Designing a nanobody against a Vibrionaceae four helix bundle protein

A helical surface crowded with acidic and basic side chains poses a chemical problem: a binder must displace water from those groups and offer enough in return. The target here, a four helix bundle protein from Vibrionaceae, has such a site, with tyrosines and aliphatic residues scattered among the charges.

Target sequence: MRFKELDVWKRSFKVSVYICKSMRSCKDLGFKDQICRSSVSVPSNIAEGSERGSNKDNIRFLFYAKGSCAELLTQVLLATEIGYLKKDEVSNLIIELEEINKMIAGYIRYLQRTRG

Starting nanobody: QVQLQESGGGLVQPGGSLRLSCAASGFTLEDYSMSWVRQAPGEGREWVSTISSGLGLTYYADSVEGRFTIARDNVKNTLYLLMDSLKSDDTAVYYCARKIPDSFNPTFDYWGQGTQVTVSS

Computed backbone of the complex, before any changes:
Amino acid sequence: MRFKELDVWKRSFKVSVYICKSMRSCKDLGFKDQICRSSVSVPSNIAEGSERGSNKDNIRFLFYAKGSCAELLTQVLLATEIGYLKKDEVSNLIIELEEINKMIAGYIRYLQRTRG
Amino acid sequence: QVQLQESGGGLVQPGGSLRLSCAASGFTLEDYSMSWVRQAPGEGREWVSTISSGLGLTYYADSVEGRFTIARDNVKNTLYLLMDSLKSDDTAVYYCARKIPDSFNPTFDYWGQGTQVTVSS
């Protein structure tokens, strides 16, 4: 499957692994469930869009991935404020998520430029 | 001005180890995804490894996973490639390269001049 060759999928997949592992010891089960779900949704929507038969459908799922990325960024910022994540860890997550969001946007622009 | 300078290549026996360095100037390494790419004689360039901006997540080509380690030193602004269990197939010129931030695939805006690694029996 070709989505595994995309840098944006690879990076979002490893962010999901990082976050779910980082939250393993969190006692707030509701927050843990929400942030892990959002993190998994980013690579999941990228992969699903890649397996669609048209650029239009792919773009739809890439916008879902962007939405999940923004939700995840919000949850990372919240986790710092409530003490679930350390400040230096959060700045690294913010940089990675912002770059992933830019990569998704670039992929959308690429697909909009091409016929299909 | 952005510059990348590789060093640490050389001649090594199969099973040996090397550490490559890439000194970066004109930008902060941590702000960019950085890659090692190699080119064997008569072949195209082959991606070897990437370390992501910020978080420093690491990625490896199947051919080197478990043997090579990419790392960065943010204080020295230097990228490294630690190569263990070297094979003759690893013989190549090794380049460090800076990834374009908005690219969804591996494209690079700056490259070093390369350092030669030769693995011979």

All structures and outcomes here are computed rather than measured, with each design judged at its predicted interface. Numbering is sequential along each chain and follows no antibody scheme. Each variant is made from the running best, and its edits carry forward only if it improves on that design. The first running best is the starting nanobody, which has no reliably predicted position on the target.

Problem 1. Does S52T/D102G/N105Q make the predicted binder–target association less stable?

Solution. No, predicted stability is about the same. The binder gains a methyl group at position 52 in CDR2, while CDR3 loses a carboxylate and has an amide side chain lengthened. Neither design is placed reliably, so no contacts can be compared, and the start remains the running best.

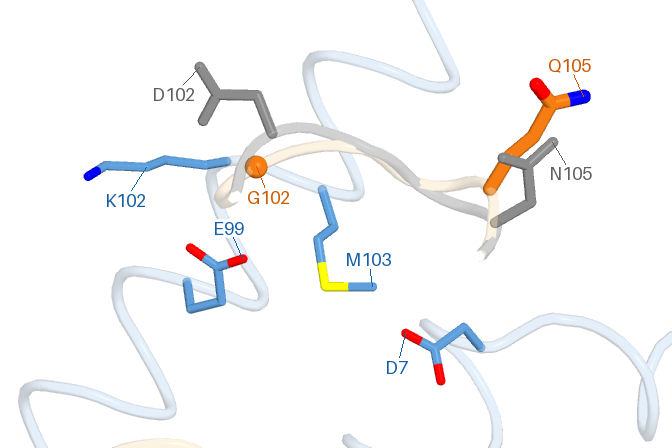
Binder edits D102G/N105Q, with old side chains in gray, new ones in orange, and target D7, E99, K102 and M103 in blue. In every panel, a dashed line is a polar contact in that particular model; the description keeps to bonds found in a majority of the models.

Problem 2. Is S103W/F104L/N105K expected to reduce how well the binder holds onto the target?

Solution. Yes, the predicted hold is reduced. These edits move the aromatic bulk of CDR3 one position earlier and add a positive charge. The binder's placement stays uncertain, leaving the loss unexplained.

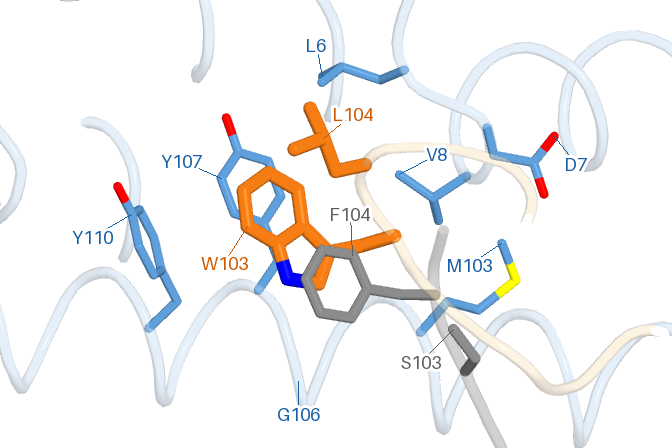
S103W/F104L with target M103, Y107 and Y110, the old binder overlaid on the new pose.

Problem 3. Compare S33A/S52T/N105R with the running best: which is predicted to bind more tightly?

Solution. The running best is. The variant removes a CDR1 hydroxyl, branches a CDR2 side chain and puts arginine in CDR3. With no dependable structure for either complex, no single edit can be blamed.

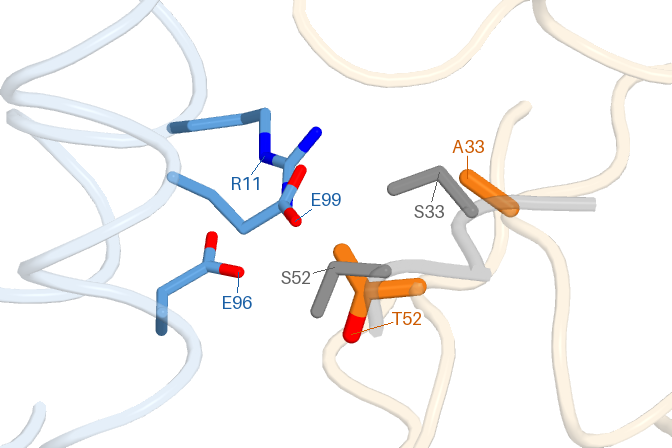
S33A/S52T with target R11, E96 and E99.

Problem 4. Does Y59F/S103T/F104L make the modelled association less stable?

Solution. Yes, it becomes less stable in the model. Binder position 59 in CDR2 keeps its ring but loses its hydroxyl, while CDR3 gains a methyl group and loses an aromatic ring. Contacts are again too uncertain to supply a reason.

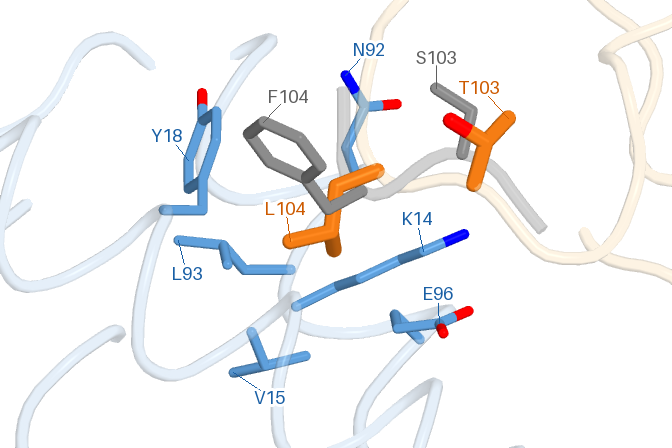
S103T/F104L with target Y18, L93 and E96, the old binder overlaid on the new pose.

Problem 5. Does S53D/Y59F/K99M loosen the binder's predicted hold?

Solution. Yes, the computed hold is weaker. Adding an acid to CDR2 and removing a lysine from CDR3 makes the binder more negative, and its Y59 hydroxyl is lost again. No clear binding arrangement emerges to show which change matters.

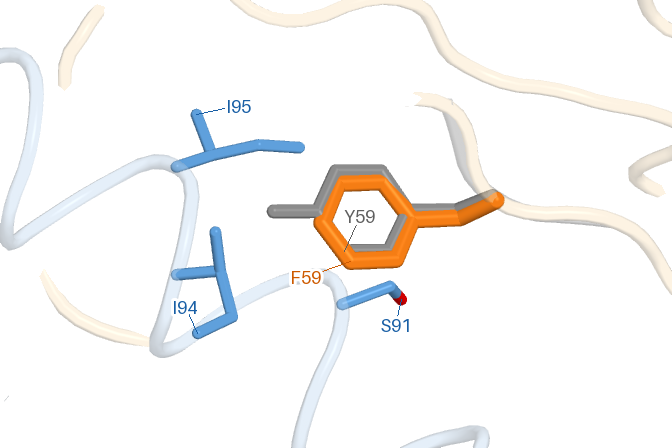
Y59F with target S91, I94 and I95, the old binder overlaid on the new pose.

Problem 6. Which is expected to bind more tightly, D102G/N105Q/P106A or the running best?

Solution. The running best has the tighter predicted binding. Introducing glycine and removing proline could make CDR3 more flexible and costlier to order, although there are no trustworthy contacts to support that inference. The starting sequence still stands.

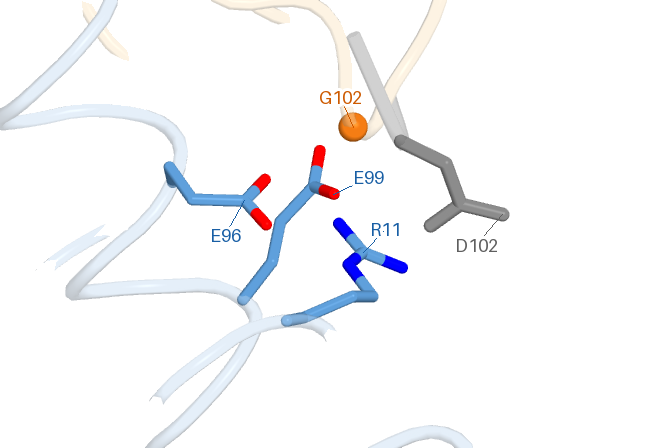
D102G with target R11, E96 and E99, the old binder overlaid on the new pose.

Problem 7. Does E30D/G54K/L55F make the predicted association less stable?

Solution. No, predicted association becomes far more stable, and all three edits enter the running best. The previously unplaced binder now has a well-defined position. In its CDR2, K54 lies against target N92 and I95, and F55 nestles among target Y18, N92, L93 and E96. Lysine's long hydrocarbon stem offers surface that glycine lacks, and a broad phenyl ring plausibly covers this partly nonpolar patch better than leucine. Binder D30 in CDR1 makes no consistent contact, which points to the CDR2 pair, though no edit is tested alone.

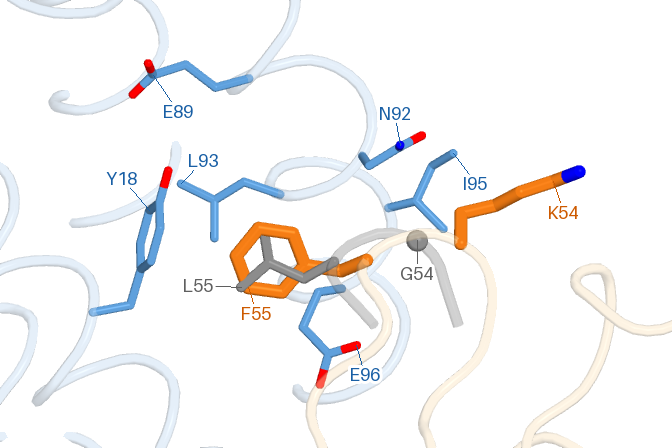
G54K/L55F with target Y18, E89, N92, L93, I95 and E96.

Problem 8. Is S53F/N105P expected to reduce the binder's hold?

Solution. Yes, the predicted hold is greatly reduced, and the defined placement is lost. In the running best, binder S53 hydrogen-bonds to target E99, while binder N105 only grazes target L6. Phenylalanine cannot make that bond and brings nonpolar bulk toward a carboxylate, and proline restricts the CDR3 backbone. Either could be responsible.

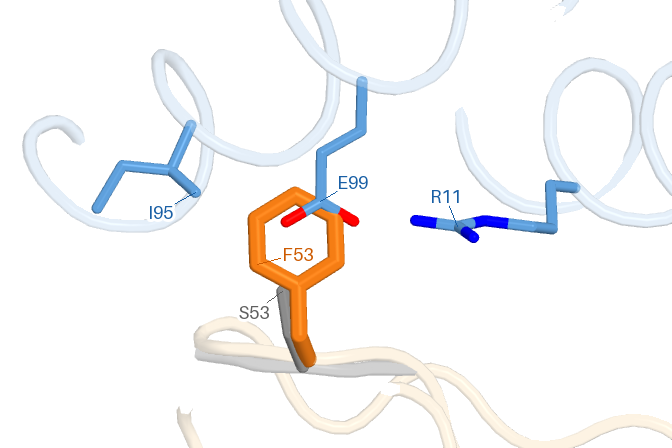
S53F with target R11, I95 and E99, the variant overlaid on the earlier design's pose.

Problem 9. Compare S33A/K54G/F55L with the running best: which binds more tightly in the model?

Solution. The running best does, by a wide predicted margin. The variant undoes both CDR2 edits that meet the patch around target N92, and removes the hydroxyl through which binder S33 can bond to target R11. Its position becomes uncertain, as the start's is. This fits a role for binder K54 and F55, but S33A may share the blame.

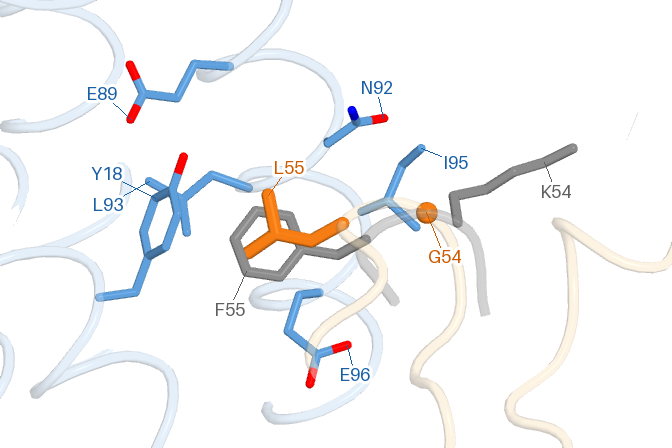
K54G/F55L with target Y18, N92, L93, I95 and E96.

Problem 10. Does S52N/Y59L/D102E destabilize the modelled association?

Solution. Yes, the modelled association is far less stable, with no reliable arrangement left. Beforehand, binder S52 hydrogen-bonds to target E96, and binder D102 rests against target K102. Binder Y59 hydrogen-bonds to target D7 and lies along target D7, K10 and R11. Leucine offers neither tyrosine's hydroxyl nor its flat face, and the larger side chains at 52 and 102 may fit poorly.

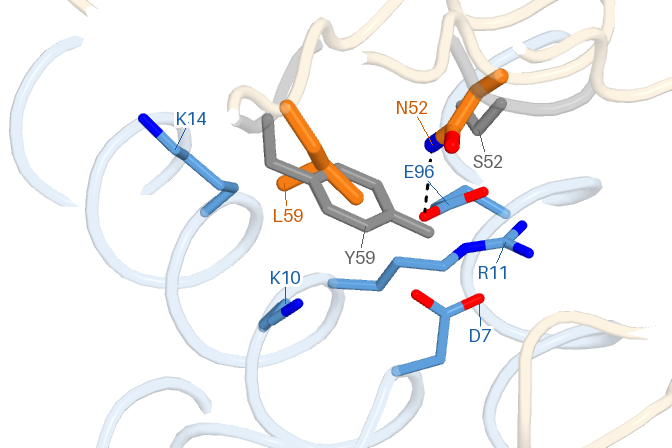
S52N/Y59L with target D7, K10, R11, K14 and E96.

Problem 11. Does K54M/Y59R/F104H weaken the predicted hold on the target?

Solution. Yes, the predicted hold weakens sharply, and the new contacts cannot be determined. Arginine at binder position 59 would bring positive charge toward target K10 and R11. Histidine is smaller and more polar than binder F104, which leans on target Y107 and Y110 and shares a backbone hydrogen bond with target D7. Methionine keeps a long chain at 54 but drops the charge. These possible costs cannot be separated.

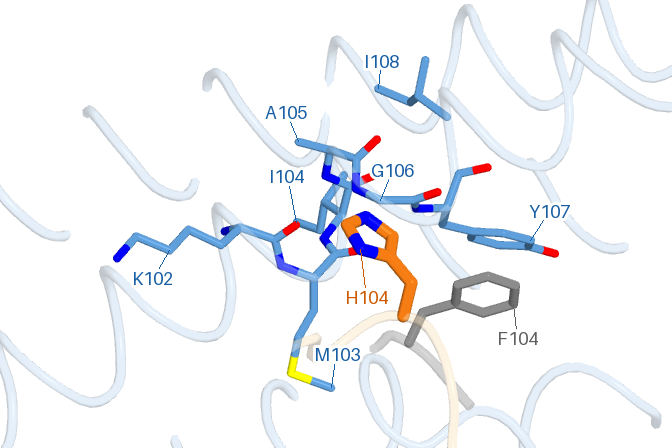
F104H with target M103, G106 and Y107, the variant overlaid on the earlier design's pose.

Problem 12. Between S52R/L57Y and the running best, which has the tighter computed binding?

Solution. The running best is predicted to bind far more tightly. Its S52 bonds to target E96, and its L57 in CDR2 fits against target K14, V15 and E96. Arginine might seem a natural partner for that glutamate, yet the variant finds no settled position. Both replacements are larger, so crowding is a reasonable inference.

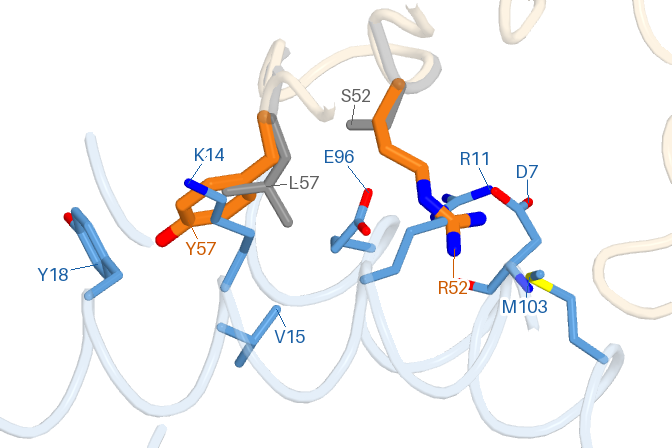
S52R/L57Y with target K14, V15 and E96, the variant overlaid on the earlier design's pose.

Problem 13. Does S52N/F104M make the predicted association less stable?

Solution. Yes, predicted stability falls steeply, and the binder's placement becomes doubtful. Asparagine can donate a hydrogen bond, but perhaps not from where binder S52 reaches target E96. Methionine keeps binder position 104 hydrophobic while giving up the rigid ring that meets target Y107 and Y110. Shape may matter at either position.

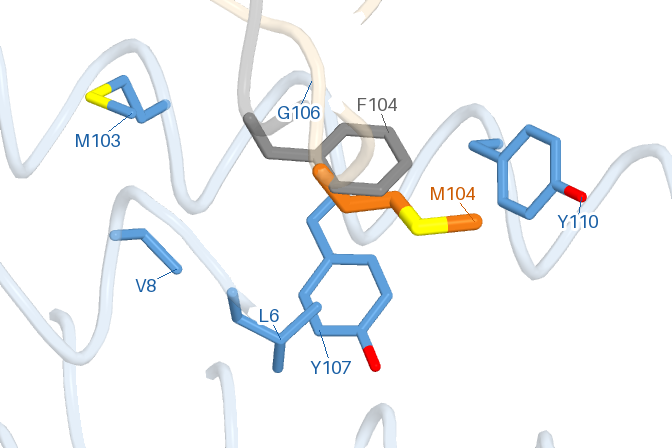
F104M with target M103, G106, Y107 and Y110.

Problem 14. Is T58H/Y59L expected to loosen the hold on the target?

Solution. Yes, the expected hold is much looser, with no dependable geometry. Binder T58 only brushes target K14, so it has little contact to lose, although histidine could disturb CDR2. The likelier cost is the loss of binder Y59, with its bond to target D7 and its ring against target K10 and R11.

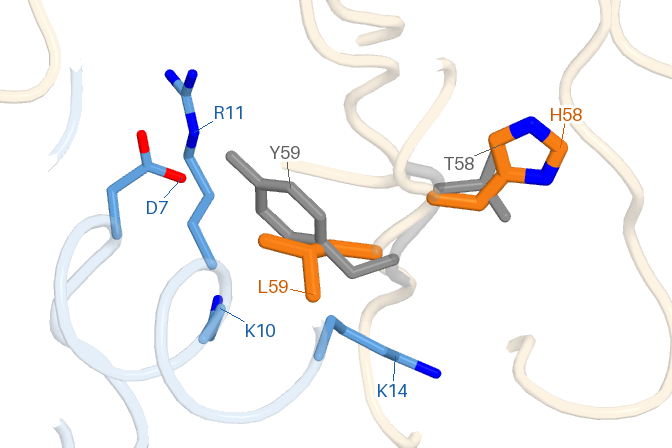
T58H/Y59L with target D7, K10, R11 and K14, the variant overlaid on the earlier design's pose.

Problem 15. Compare K54Q/Y59R with the running best: which is predicted to bind more tightly?

Solution. The running best is, by a large margin, and the variant cannot be placed with confidence. Glutamine shortens and neutralizes the binder side chain lying on target N92 and I95. Arginine could in principle pair with target D7, but would also face target K10 and R11. As with leucine at 59, the missing tyrosine ring and hydroxyl may be the underlying problem.

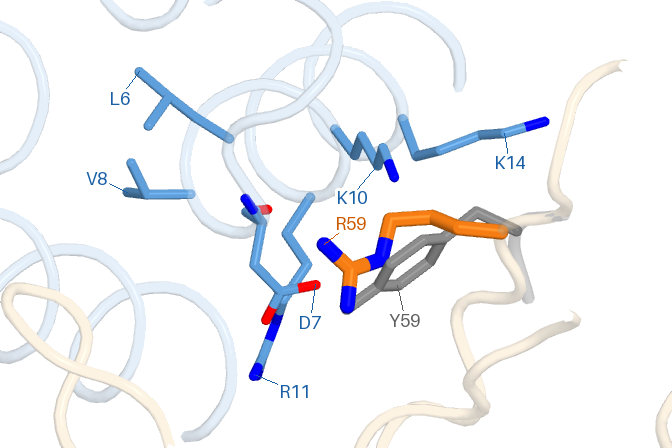
Y59R with target D7, K10, R11 and K14, the variant overlaid on the earlier design's pose.

Problem 16. Does D102G/T107I make the modelled association less stable?

Solution. No, modelled association becomes more stable, and both edits join the running best. Where binder D102 rested against target K102, G102 now makes a backbone hydrogen bond to target E99. Binder position 107 has no persistent target contact as either threonine or isoleucine.

Other contacts rearrange. Binder K99 switches its salt bridge from target D7 to target E99, and binder P106 settles against target D7. The hydrogen bonds from binder S53 to target E99 and from the binder F104 backbone to target D7 disappear. Removing a carboxylate and freeing the backbone may let CDR3 approach target E99. However, variants 1 and 6 carry D102G without improvement, so the gain may depend on the remodelled CDR2 or on T107I.

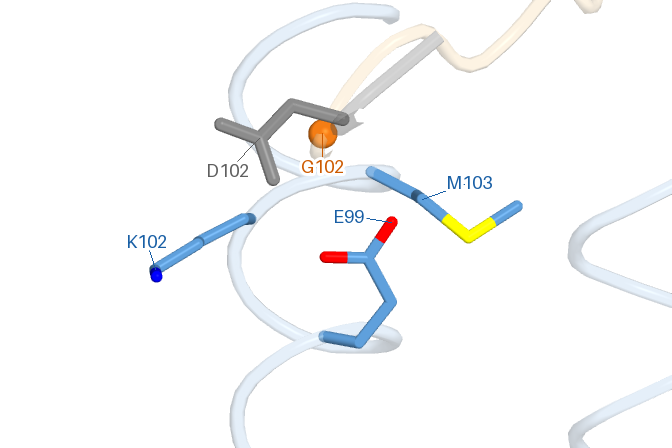
D102G with target E99, K102 and M103.

Problem 17. Does S52R/L57I reduce the binder's predicted hold?

Solution. Yes, the predicted hold is far weaker, and the binder's position is no longer clear. In the running best, S52 still bonds to target E96, while binder L57 lies against target R11, K14 and E96. Isoleucine adds no bulk, which strengthens the suspicion that arginine is too large for position 52, though branching nearer the backbone at 57 could also spoil the fit.

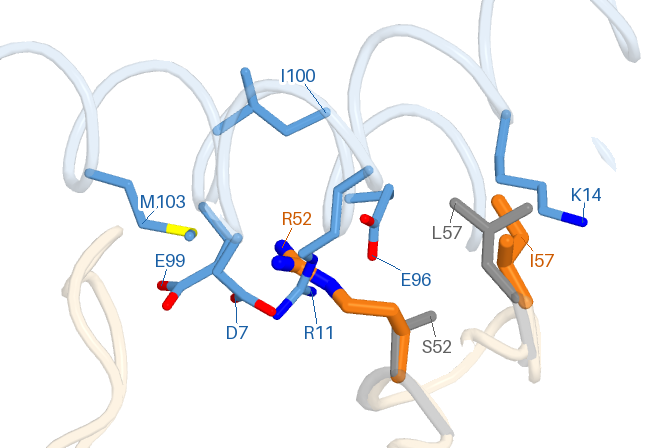
S52R/L57I with target R11, K14 and E96, the variant overlaid on the earlier design's pose.

Problem 18. Which is expected to bind more tightly, S33E/K99N or the running best?

Solution. The running best has far tighter predicted binding. On charge alone the edits look attractive, since glutamate could pair with target R11 and asparagine removes a positive charge close to it. But they sacrifice the salt bridge from binder K99 to target E99 and replace the compact binder S33, which already bonds to target R11. Those losses may outweigh any gain, though the variant's own contacts are unresolved.

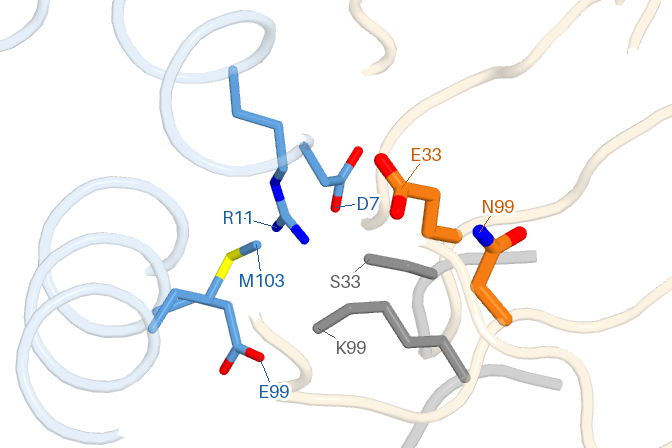
S33E/K99N with target D7, R11, E99 and M103.

The best design overall is variant 16, which carries E30D/G54K/L55F/D102G/T107I. It is predicted to bind far better than the start, through a confidently modelled interface.

Final sequence: QVQLQESGGGLVQPGGSLRLSCAASGFTLDDYSMSWVRQAPGEGREWVSTISSKFGLTYYADSVEGRFTIARDNVKNTLYLLMDSLKSDDTAVYYCARKIPGSFNPIFDYWGQGTQVTVSS

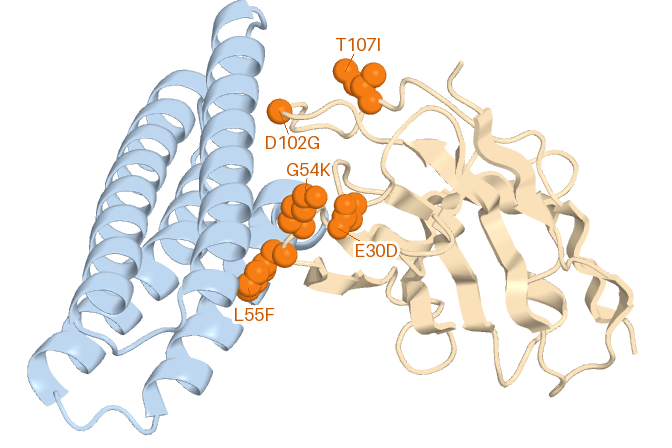
The whole final complex, with the target in pale blue, the binder in pale orange and side chains that differ from the start as orange spheres.

Against this target, the predictions favor aromatic binder side chains on separate patches: F55 against target Y18 and L93, F104 against target G106, Y107 and Y110, and Y59 along target K10 and R11 with a hydrogen bond to target D7. Around them, the modelled interface uses the binder's long K54 against target N92 and I95, its aliphatic L57 against target R11, K14 and E96, and its framework W47 against target K10.

Beside the target's charges, the predictions favor compact hydrogen-bonding groups: binder S33 for target R11, binder S52 for target E96, and the binder G102 backbone for target E99, which also forms a salt bridge with binder K99. They disfavor variants that enlarge binder S52 or S53, replace S33, L57 or K99, or trade the residues at 55, 59 and 104 for aliphatic or more polar ones. Because every variant combines edits, these preferences are inferences, but together they suggest that an opposite charge is a poor reason to replace a small residue that already fits.